Side-chain swaps in a nanobody against the UPF0250 protein J057_03875

The surface this nanobody covers is one face of a helix and the neighbouring strands of J057_03875, a UPF0250 protein from Gammaproteobacteria. All the structures and binding outcomes here come from computation, not measurement.

The target sequence is: MSEPQPPKIEFPCDYVIKVIGNAAPDFQEFVVEVVERHAPGITEADVTLNESRQGRFTSVQVKIVATGEPQLKALFEELKASGRVHMVL

The starting nanobody, 122 residues long, is: QVQLVESGGGLVQAGGSLRLSCAASGRTSSIVNMAWFRRAPGKEREFVAAINILFDITYYTDSVKGRFTISRDHAKNTVSLQMNSLRPEDTAVYYCAAIRLDPATGEFLASWGQGTRVTVSA

Backbone model:
Amino acid sequence: MSEPQPPKIEFPCDYVIKVIGNAAPDFQEFVVEVVERHAPGITEADVTLNESRQGRFTSVQVKIVATGEPQLKALFEELKASGRVHMVL
Amino acid sequence: QVQLVESGGGLVQAGGSLRLSCAASGRTSSIVNMAWFRRAPGKEREFVAAINILFDITYYTDSVKGRFTISRDHAKNTVSLQMNSLRPEDTAVYYCAAIRLDPATGEFLASWGQGTRVTVSA
């Protein structure tokens, strides 16, 4: 192993997920609904909406308590399966 | 801190195929996603495809679904874009991007390659 590895995530932890897709009126509600199913207990203070400079993309940041890689993977897969998401960070 | 080198662009007739490659070097441990964007003449840069490094989960813009495949070679630290059934509207400069978490600010940052030109003739 000649290069440093990414920091290992120790669970449970606070984790900020960033979900990027095309701008749409319901994109934030969609993202929050999906994230809530995998990490219950989200409040309005945990959610930040940002639009791209050109208004074509929207990012939704959600602070969650991550409990493990299986949880994160299931969440990312559901977001992908929606067809509305360009990236999950 | 991260250098990206694209290759594989060129001139191809409609219906043809090209395979783009992107080699990442430098401080690659902070990379969380790799992606391809493209810019056609006179247009804004648009998203094409992405792959999540943690789970290898892939994403595509609608216009390329079923025609393009993004993949990652873990051993070579490269990402590739296999482009099949190419159309004239796919003509663009294709840019590789690495999305990094900046430890100094906690923000996500893109590192960009120089681009590789793809021209699809009718």
């Amino acid at each position: 192993m000649s290069e440093p590895q990414p920091p290992k995530i120790e669970f449970p932890c606070d984790y900020v997920i960033k979900v990027i897709g095309n701008a749409a009126p319901d994109f934030q509600e969609f993202v929050v609904e999906v994230v809530e199913r995998h990490a219950p207990g989200i409040t309005e203070a945990d959610v930040t909406l940002n639009e791209s400079r050109q208004g074509r993309f929207t990012s939704v940041q959600v602070k969650i308590v991550a409990t493990g890689e299986p949880q994160l993977k299931a969440l990312f897969e559901e977001l992908k399966a929606s067809g509305r998401v360009h990236m999950v960070l | 801190q991260v250098q990206l080198v694209e290759s594989g662009g060129g001139l191809v007739q409609a219906g043809g195929s090209l395979r783009l490659s992107c080699a990442a070097s430098g401080r690659t441990s902070s990379i969380v996603n790799m992606a391809w964007f493209r810019r056609a003449p006179g247009k804004e840069r648009e998203f094409v495809a992405a792959i999540n490094i943690l789970f290898d989960i892939t994403y595509y813009t609608d216009s390329v679904k079923g025609r393009f495949t993004i993949s990652r070679d873990h051993a070579k630290n490269t990402v590739s874009l296999q482009m099949n059934s190419l159309r004239p509207e796919d003509t663009a400069v294709y840019y590789c991007a690495a999305i990094r978490l900046d430890p100094a600010t906690g923000e996500f940052l893109a590192s960009w390659g120089q681009g590789t030109r793809v021209t699809v003739s009718a």

Numbering runs sequentially along each chain and follows no antibody scheme. In the starting model, the binder's CDR2 lies along the target helix from Glu69 to Lys80. Parts of all three CDRs and the framework cover the target's terminal strand, His86 to Leu89, and CDR3 also reaches the target's Lys18. Each round begins from the best design so far and is judged against it.

The first swap is phenylalanine 55 to serine, in CDR2, where the ring lies against Glu69, Leu72, Lys73 and Phe76 of the target helix. The predicted affinity with serine falls far below that of the starting design. The variant cannot be placed on the target with confidence, probably because a small polar side chain leaves a hydrophobic patch uncovered.

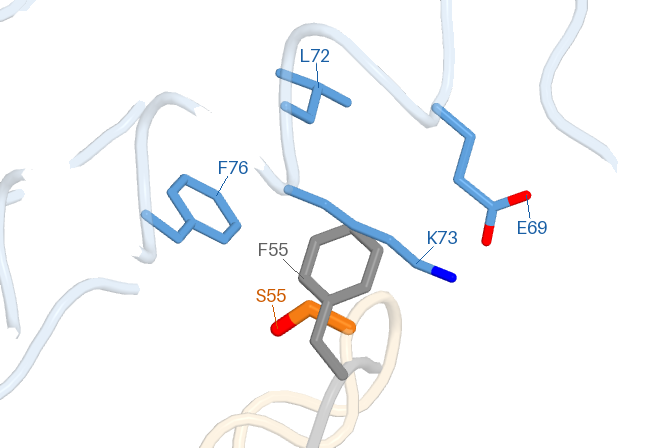
Phenylalanine 55 to serine, with the old side chain in gray, the new one in orange, and the target's Glu69, Leu72, Lys73 and Phe76 in blue. Here and below, any dashes link polar atoms that lie close in one sampled model; some don't hold up in repeat predictions, and the text doesn't count them.

Next comes isoleucine 57 to glutamate, at a CDR2 position resting on the target's Phe76, Glu77 and Lys80. Binding-wise, this variant is predicted to be severely impaired. No reliable complex emerges, but a carboxylate would plausibly be unwelcome between an aromatic ring and another glutamate.

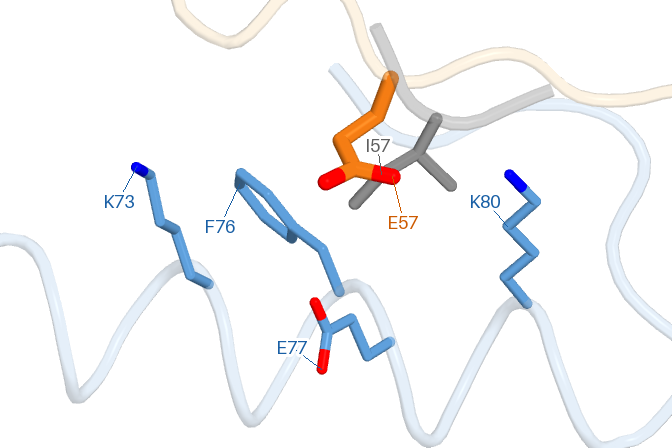
Isoleucine 57 to glutamate, beside the target's Lys73, Phe76, Glu77 and Lys80.

Threonine 58 to glutamate changes the adjacent CDR2 residue, whose backbone hydrogen-bonds to the target's Lys80. The expected effect is that binding gets neither stronger nor weaker. The hydrogen bond persists, as a main-chain interaction well might, and the design keeps its threonine.

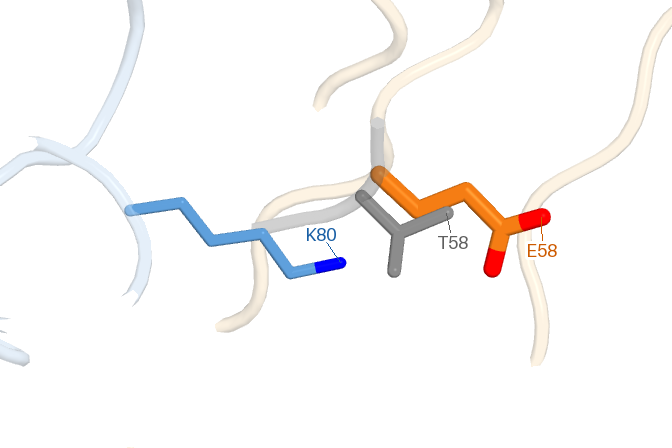
Threonine 58 to glutamate, with the target's Lys80.

Aspartate 56 to glycine removes a CDR2 side chain that has no lasting contact with the target. The computed affinity roughly equals that of the starting design. Glycine makes no steady contact either, so the charge here seems to matter little. Aspartate stays.

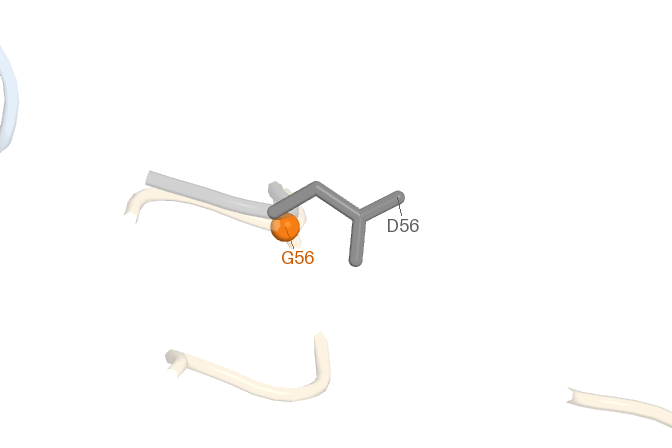
Aspartate 56 to glycine, with no target residue near enough to draw.

Isoleucine 57 to tryptophan puts a large aromatic group where the binder meets the target's Phe76, Glu77 and Lys80. In terms of predicted binding, the variant is impaired. Its position on the target is uncertain, though the result suggests that hydrophobicity is not enough and the side chain must also fit.

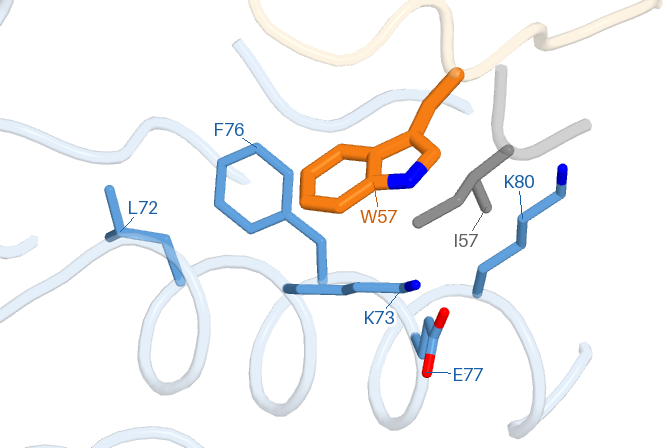
Isoleucine 57 to tryptophan, among the target's Leu72, Lys73, Phe76, Glu77 and Lys80.

In CDR3, phenylalanine 108 to tyrosine adds a hydroxyl to a ring that touches the target's Lys18 and Leu89. Modelled binding gets neither appreciably stronger nor weaker. Tyrosine touches the same residues, so the ring presumably does the work, and phenylalanine is retained.

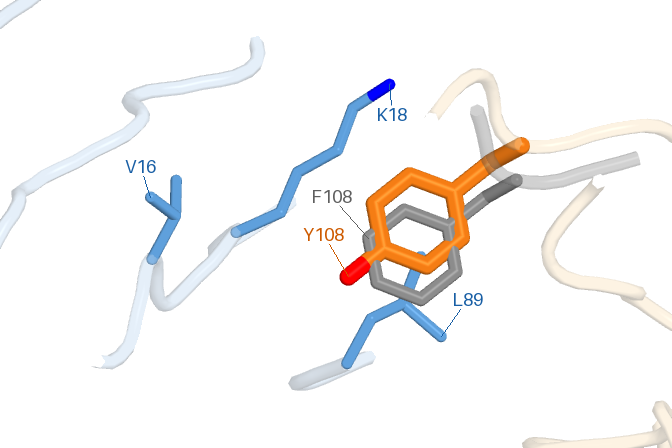
Phenylalanine 108 to tyrosine, with the target's Val16, Lys18 and Leu89.

Tyrosine 59 to glutamine replaces a CDR2 ring that spans the target from Lys80 on the helix to His86, Met87 and Val88 on the strand. The predicted affinity with glutamine trails that of the starting design. There is no trustworthy model of the complex, but a slim, flexible amide is probably a poor substitute for the ring's broad packing surface.

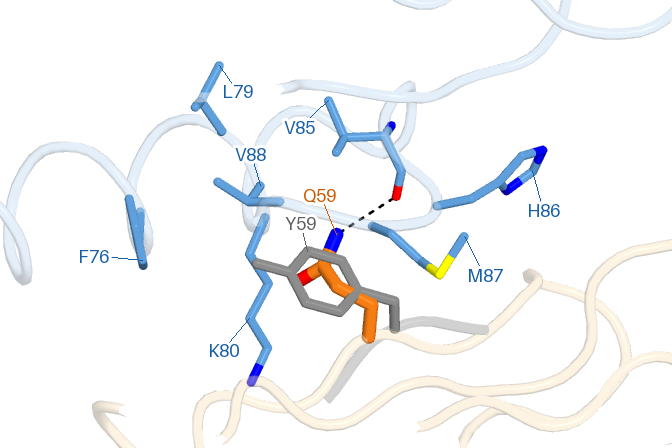
Tyrosine 59 to glutamine, near target residues including Phe76, Lys80, His86, Met87 and Val88.

Phenylalanine 55 to leucine trades the ring on the target's Glu69, Leu72, Lys73 and Phe76 for a smaller aliphatic group. Binding-wise, the variant is predicted to be improved, and it becomes the best design so far. Leucine keeps those contacts except Glu69, which the binder's Leu54 picks up, and the backbone of the binder's Gly106 gains a hydrogen bond to the target's Gln61. Meanwhile the binder's Phe47, Asn52 and Ile57 loosen from the target's His86, Phe76 and Lys80, respectively. Leucine may let the whole nanobody settle differently while still covering the hydrophobic patch, as serine could not.

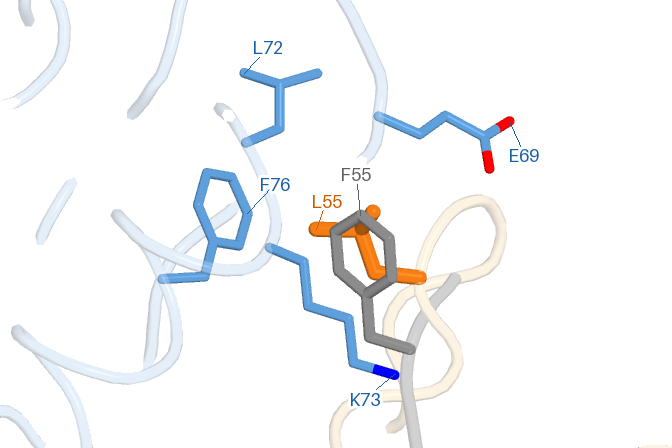
Phenylalanine 55 to leucine, against the target's Glu69, Leu72, Lys73 and Phe76.

With Leu55 in place, the next round tries leucine 101 to tyrosine, at a CDR3 position that only grazes the target's Val16. The expected effect is that binding gets stronger, and the swap is carried forward. Tyrosine sits properly against that valine, probably because its ring spans a gap that leucine leaves open.

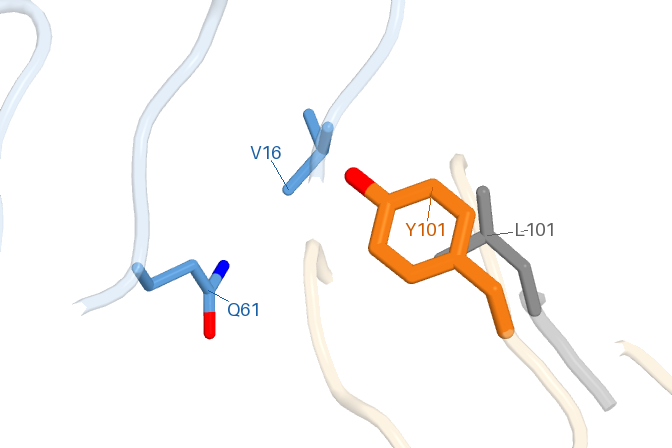
Leucine 101 to tyrosine, with the target's Val16 and Gln61.

Threonine 58 to tryptophan enlarges the residue whose backbone bonds to the target's Lys80. The computed affinity trails that of the best design so far. The bond survives, and the binder's Leu54 even gains a contact with the target's Tyr15, so the contacts do not explain the loss.

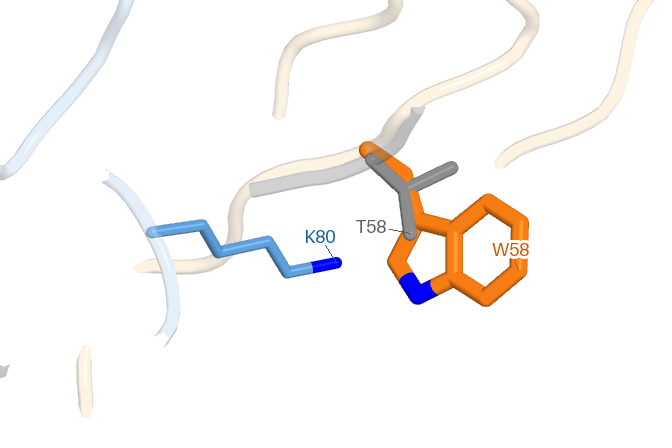
Threonine 58 to tryptophan, with the target's Lys80.

Two swaps now come together, tyrosine 59 to isoleucine and phenylalanine 108 to aspartate. In the current model the tyrosine touches the target's Lys80, Met87 and Val88, while the phenylalanine lies among its Val16, Ile17, Lys18, Gln61 and Leu89. Predicted binding is severely impaired, and no dependable arrangement is found. Stripping both rings from the strands is the likely cost, although the blame cannot be divided between the swaps.

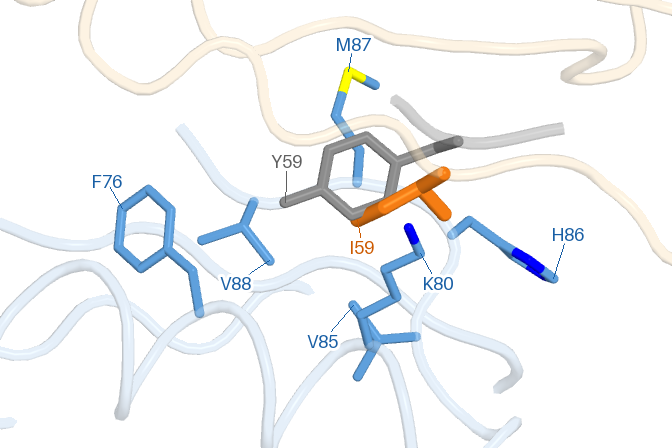
Tyrosine 59 to isoleucine, near the target's Phe76, Lys80 and Val85 through Val88.

Tyrosine 59 to leucine with phenylalanine 108 to tryptophan alters the same two rings, one by the target's Met87 and the other by its Lys18. Binding is expected to get much weaker, and again the complex is uncertain. Both replacements are hydrophobic, which suggests that shape or hydrogen bonding matters at one or both sites.

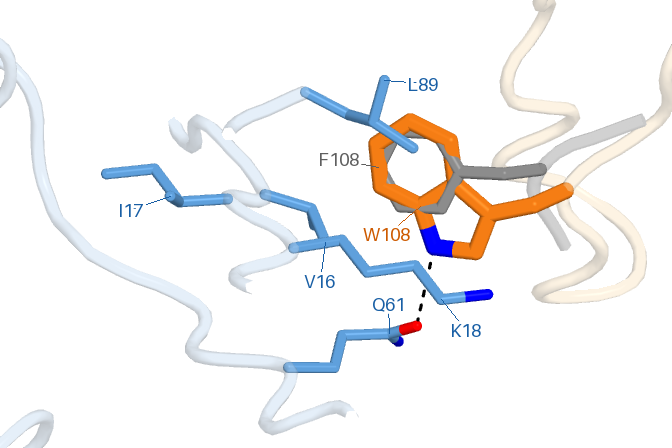
Phenylalanine 108 to tryptophan, among the target's Val16, Ile17, Lys18, Gln61 and Leu89.

Another round pairs tyrosine 59 to leucine with tyrosine 101 to leucine, replacing the ring on the target's Lys80, Met87 and Val88 and the ring on its Val16. The modelled affinity falls far short of the best design so far, with no convincing placement of the binder. Leucine has already fared worse than tyrosine at 101, and the swap at 59 probably adds to the loss, though it is not tested alone.

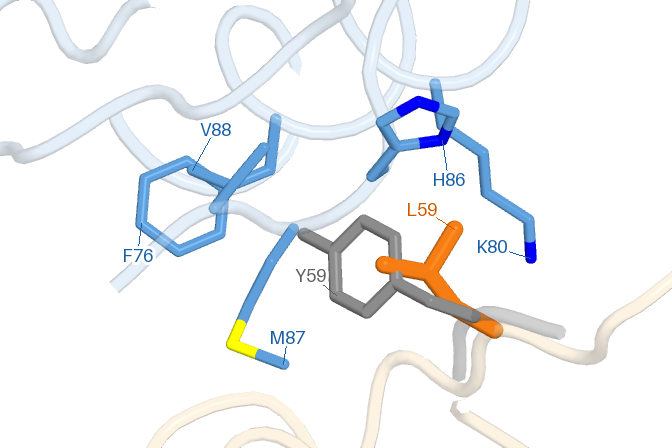
Tyrosine 59 to leucine, near the target's Phe76, Lys80, His86, Met87 and Val88.

Asparagine 33 to threonine, in CDR1, is combined with asparagine 52 to histidine, in CDR2. The first asparagine touches the target's Leu89, and the second only brushes its Phe76 and Val88. Binding-wise, the variant is predicted to be improved, and both swaps are kept. Thr33 maintains its predecessor's contact, while His52 rests against both Phe76 and Leu89 of the target. The imidazole may fill the space between helix and strand, but neither swap can be credited separately.

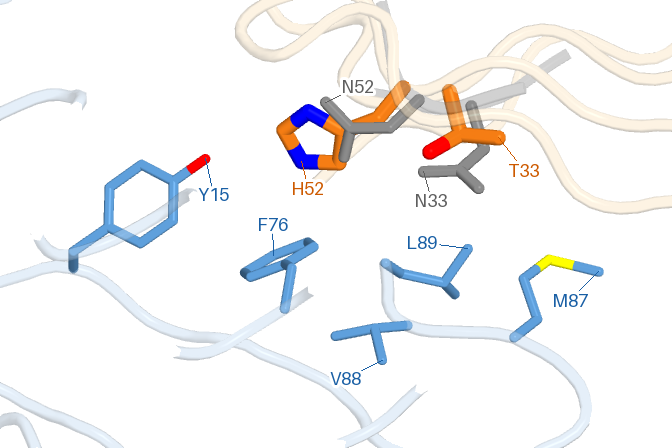
Asparagine 52 to histidine and asparagine 33 to threonine, with the target's Tyr15, Phe76, Met87, Val88 and Leu89.

Threonine 33 to isoleucine then offers the target's Leu89 a larger, more hydrophobic neighbour. The computed effect is that binding gets weaker. Isoleucine still touches that leucine, now joined by the binder's Val32. However, the binder's Tyr59 shifts from the target's Val88 to His86, and its Phe108 loses the target's Ile17. The added bulk may nudge both rings out of position.

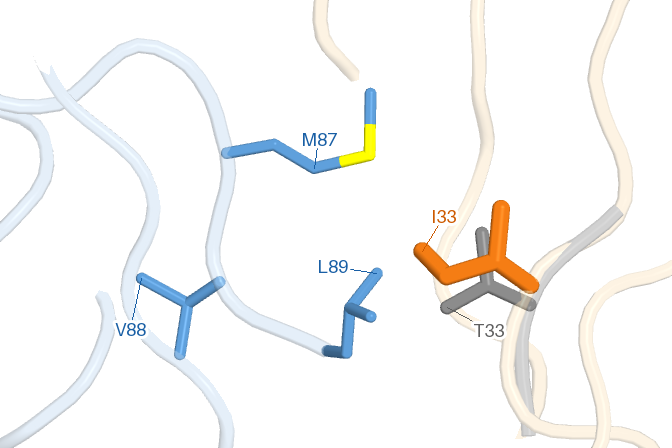
Threonine 33 to isoleucine, beside the target's Met87, Val88 and Leu89.

Leucine 55 to glutamate puts a charge where the binder covers the target's Leu72, Lys73 and Phe76. The predicted affinity trails the best design so far by a wide margin. Glutamate keeps the lysine and phenylalanine contacts but loses Leu72 and sits near the target's Glu69. The binder's Leu54 also lets go of that Glu69, and its Ile57 of the target's Lys73. Charge repulsion and lost hydrophobic cover probably act together.

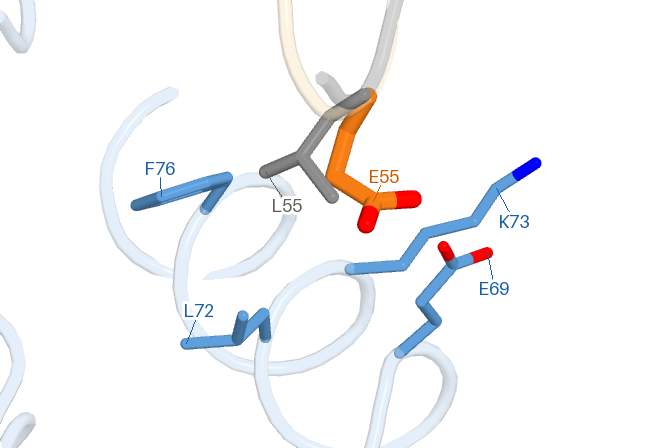
Leucine 55 to glutamate, against the target's Glu69, Leu72, Lys73 and Phe76.

Isoleucine 57 to glutamine brings a neutral polar group to a position that now rests on the target's Lys73, Phe76 and Glu77. In modelled binding, the variant is impaired. Glutamine retains only the Phe76 contact. Taken with glutamate and tryptophan, this suggests that a compact, branched hydrocarbon suits this stretch of helix.

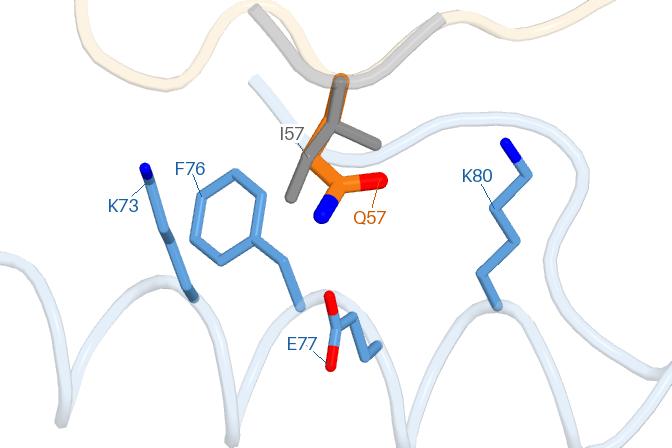
Isoleucine 57 to glutamine, beside the target's Lys73, Phe76, Glu77 and Lys80.

Tyrosine 101 to phenylalanine takes the hydroxyl off the ring that covers the target's Val16. Binding is expected to get neither stronger nor weaker. The contact remains, which points to the ring as the useful part, and tyrosine stays in the design.

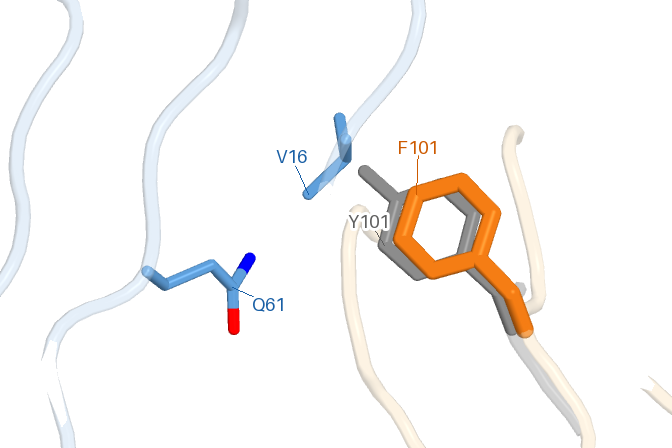
Tyrosine 101 to phenylalanine, with the target's Val16 and Gln61.

Alanine 50 to tyrosine greatly enlarges a CDR2 residue whose methyl group meets the target's Met87. The computed affinity is far below that of the best design so far. The new tyrosine touches that methionine and hydrogen-bonds to the backbone of the target's Val88. But the binder's Tyr59, Leu54 and Ile57 lose the target's Met87, Glu69 and Glu77, respectively. The ring seems to act as a wedge, gaining a local bond at the expense of packing along CDR2.

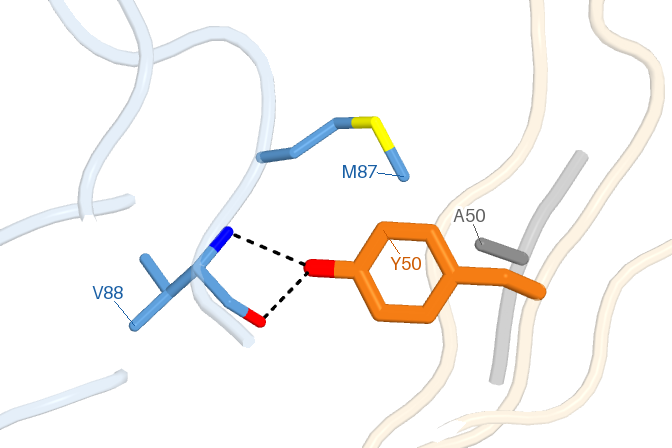
Alanine 50 to tyrosine, with the target's Met87 and Val88.

The best design overall carries phenylalanine 55 to leucine, leucine 101 to tyrosine, asparagine 33 to threonine and asparagine 52 to histidine. It is predicted to bind far better than the start, and its interface is modelled with confidence.

Its sequence is: QVQLVESGGGLVQAGGSLRLSCAASGRTSSIVTMAWFRRAPGKEREFVAAIHILLDITYYTDSVKGRFTISRDHAKNTVSLQMNSLRPEDTAVYYCAAIRYDPATGEFLASWGQGTRVTVSA

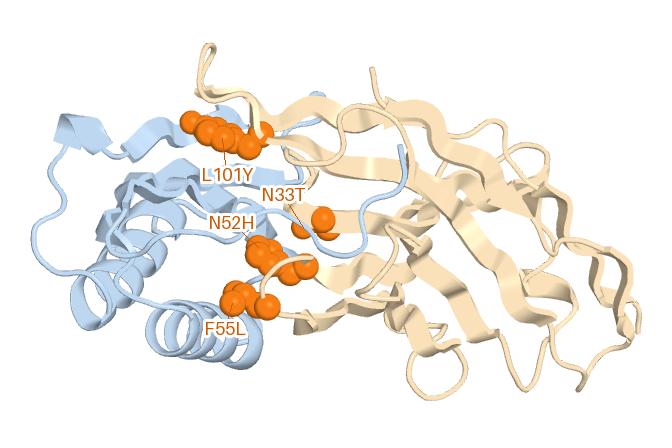
The whole final complex, with the target in pale blue, the binder in pale orange and the side chains that differ from the start as orange spheres.

Against the target helix around Leu72 and Phe76, the predictions favor medium-sized aliphatic side chains, leucine at binder position 55 and isoleucine at 57. Over the strands they favor rings. The binder's Tyr59 links helix to strand and hydrogen-bonds to the backbone of the target's Val88, while either tyrosine or phenylalanine serves at 101 and 108, near the target's Val16 and Lys18. Beside the target's Met87 and Leu89 they favor small residues, alanine at 50 and threonine at 33, the latter together with histidine at 52.

The swaps to avoid, by the same predictions, are polar or acidic side chains at 55 and 57, tryptophan at 57 or 58, extra bulk at 33 or 50, and the loss of the ring at 59.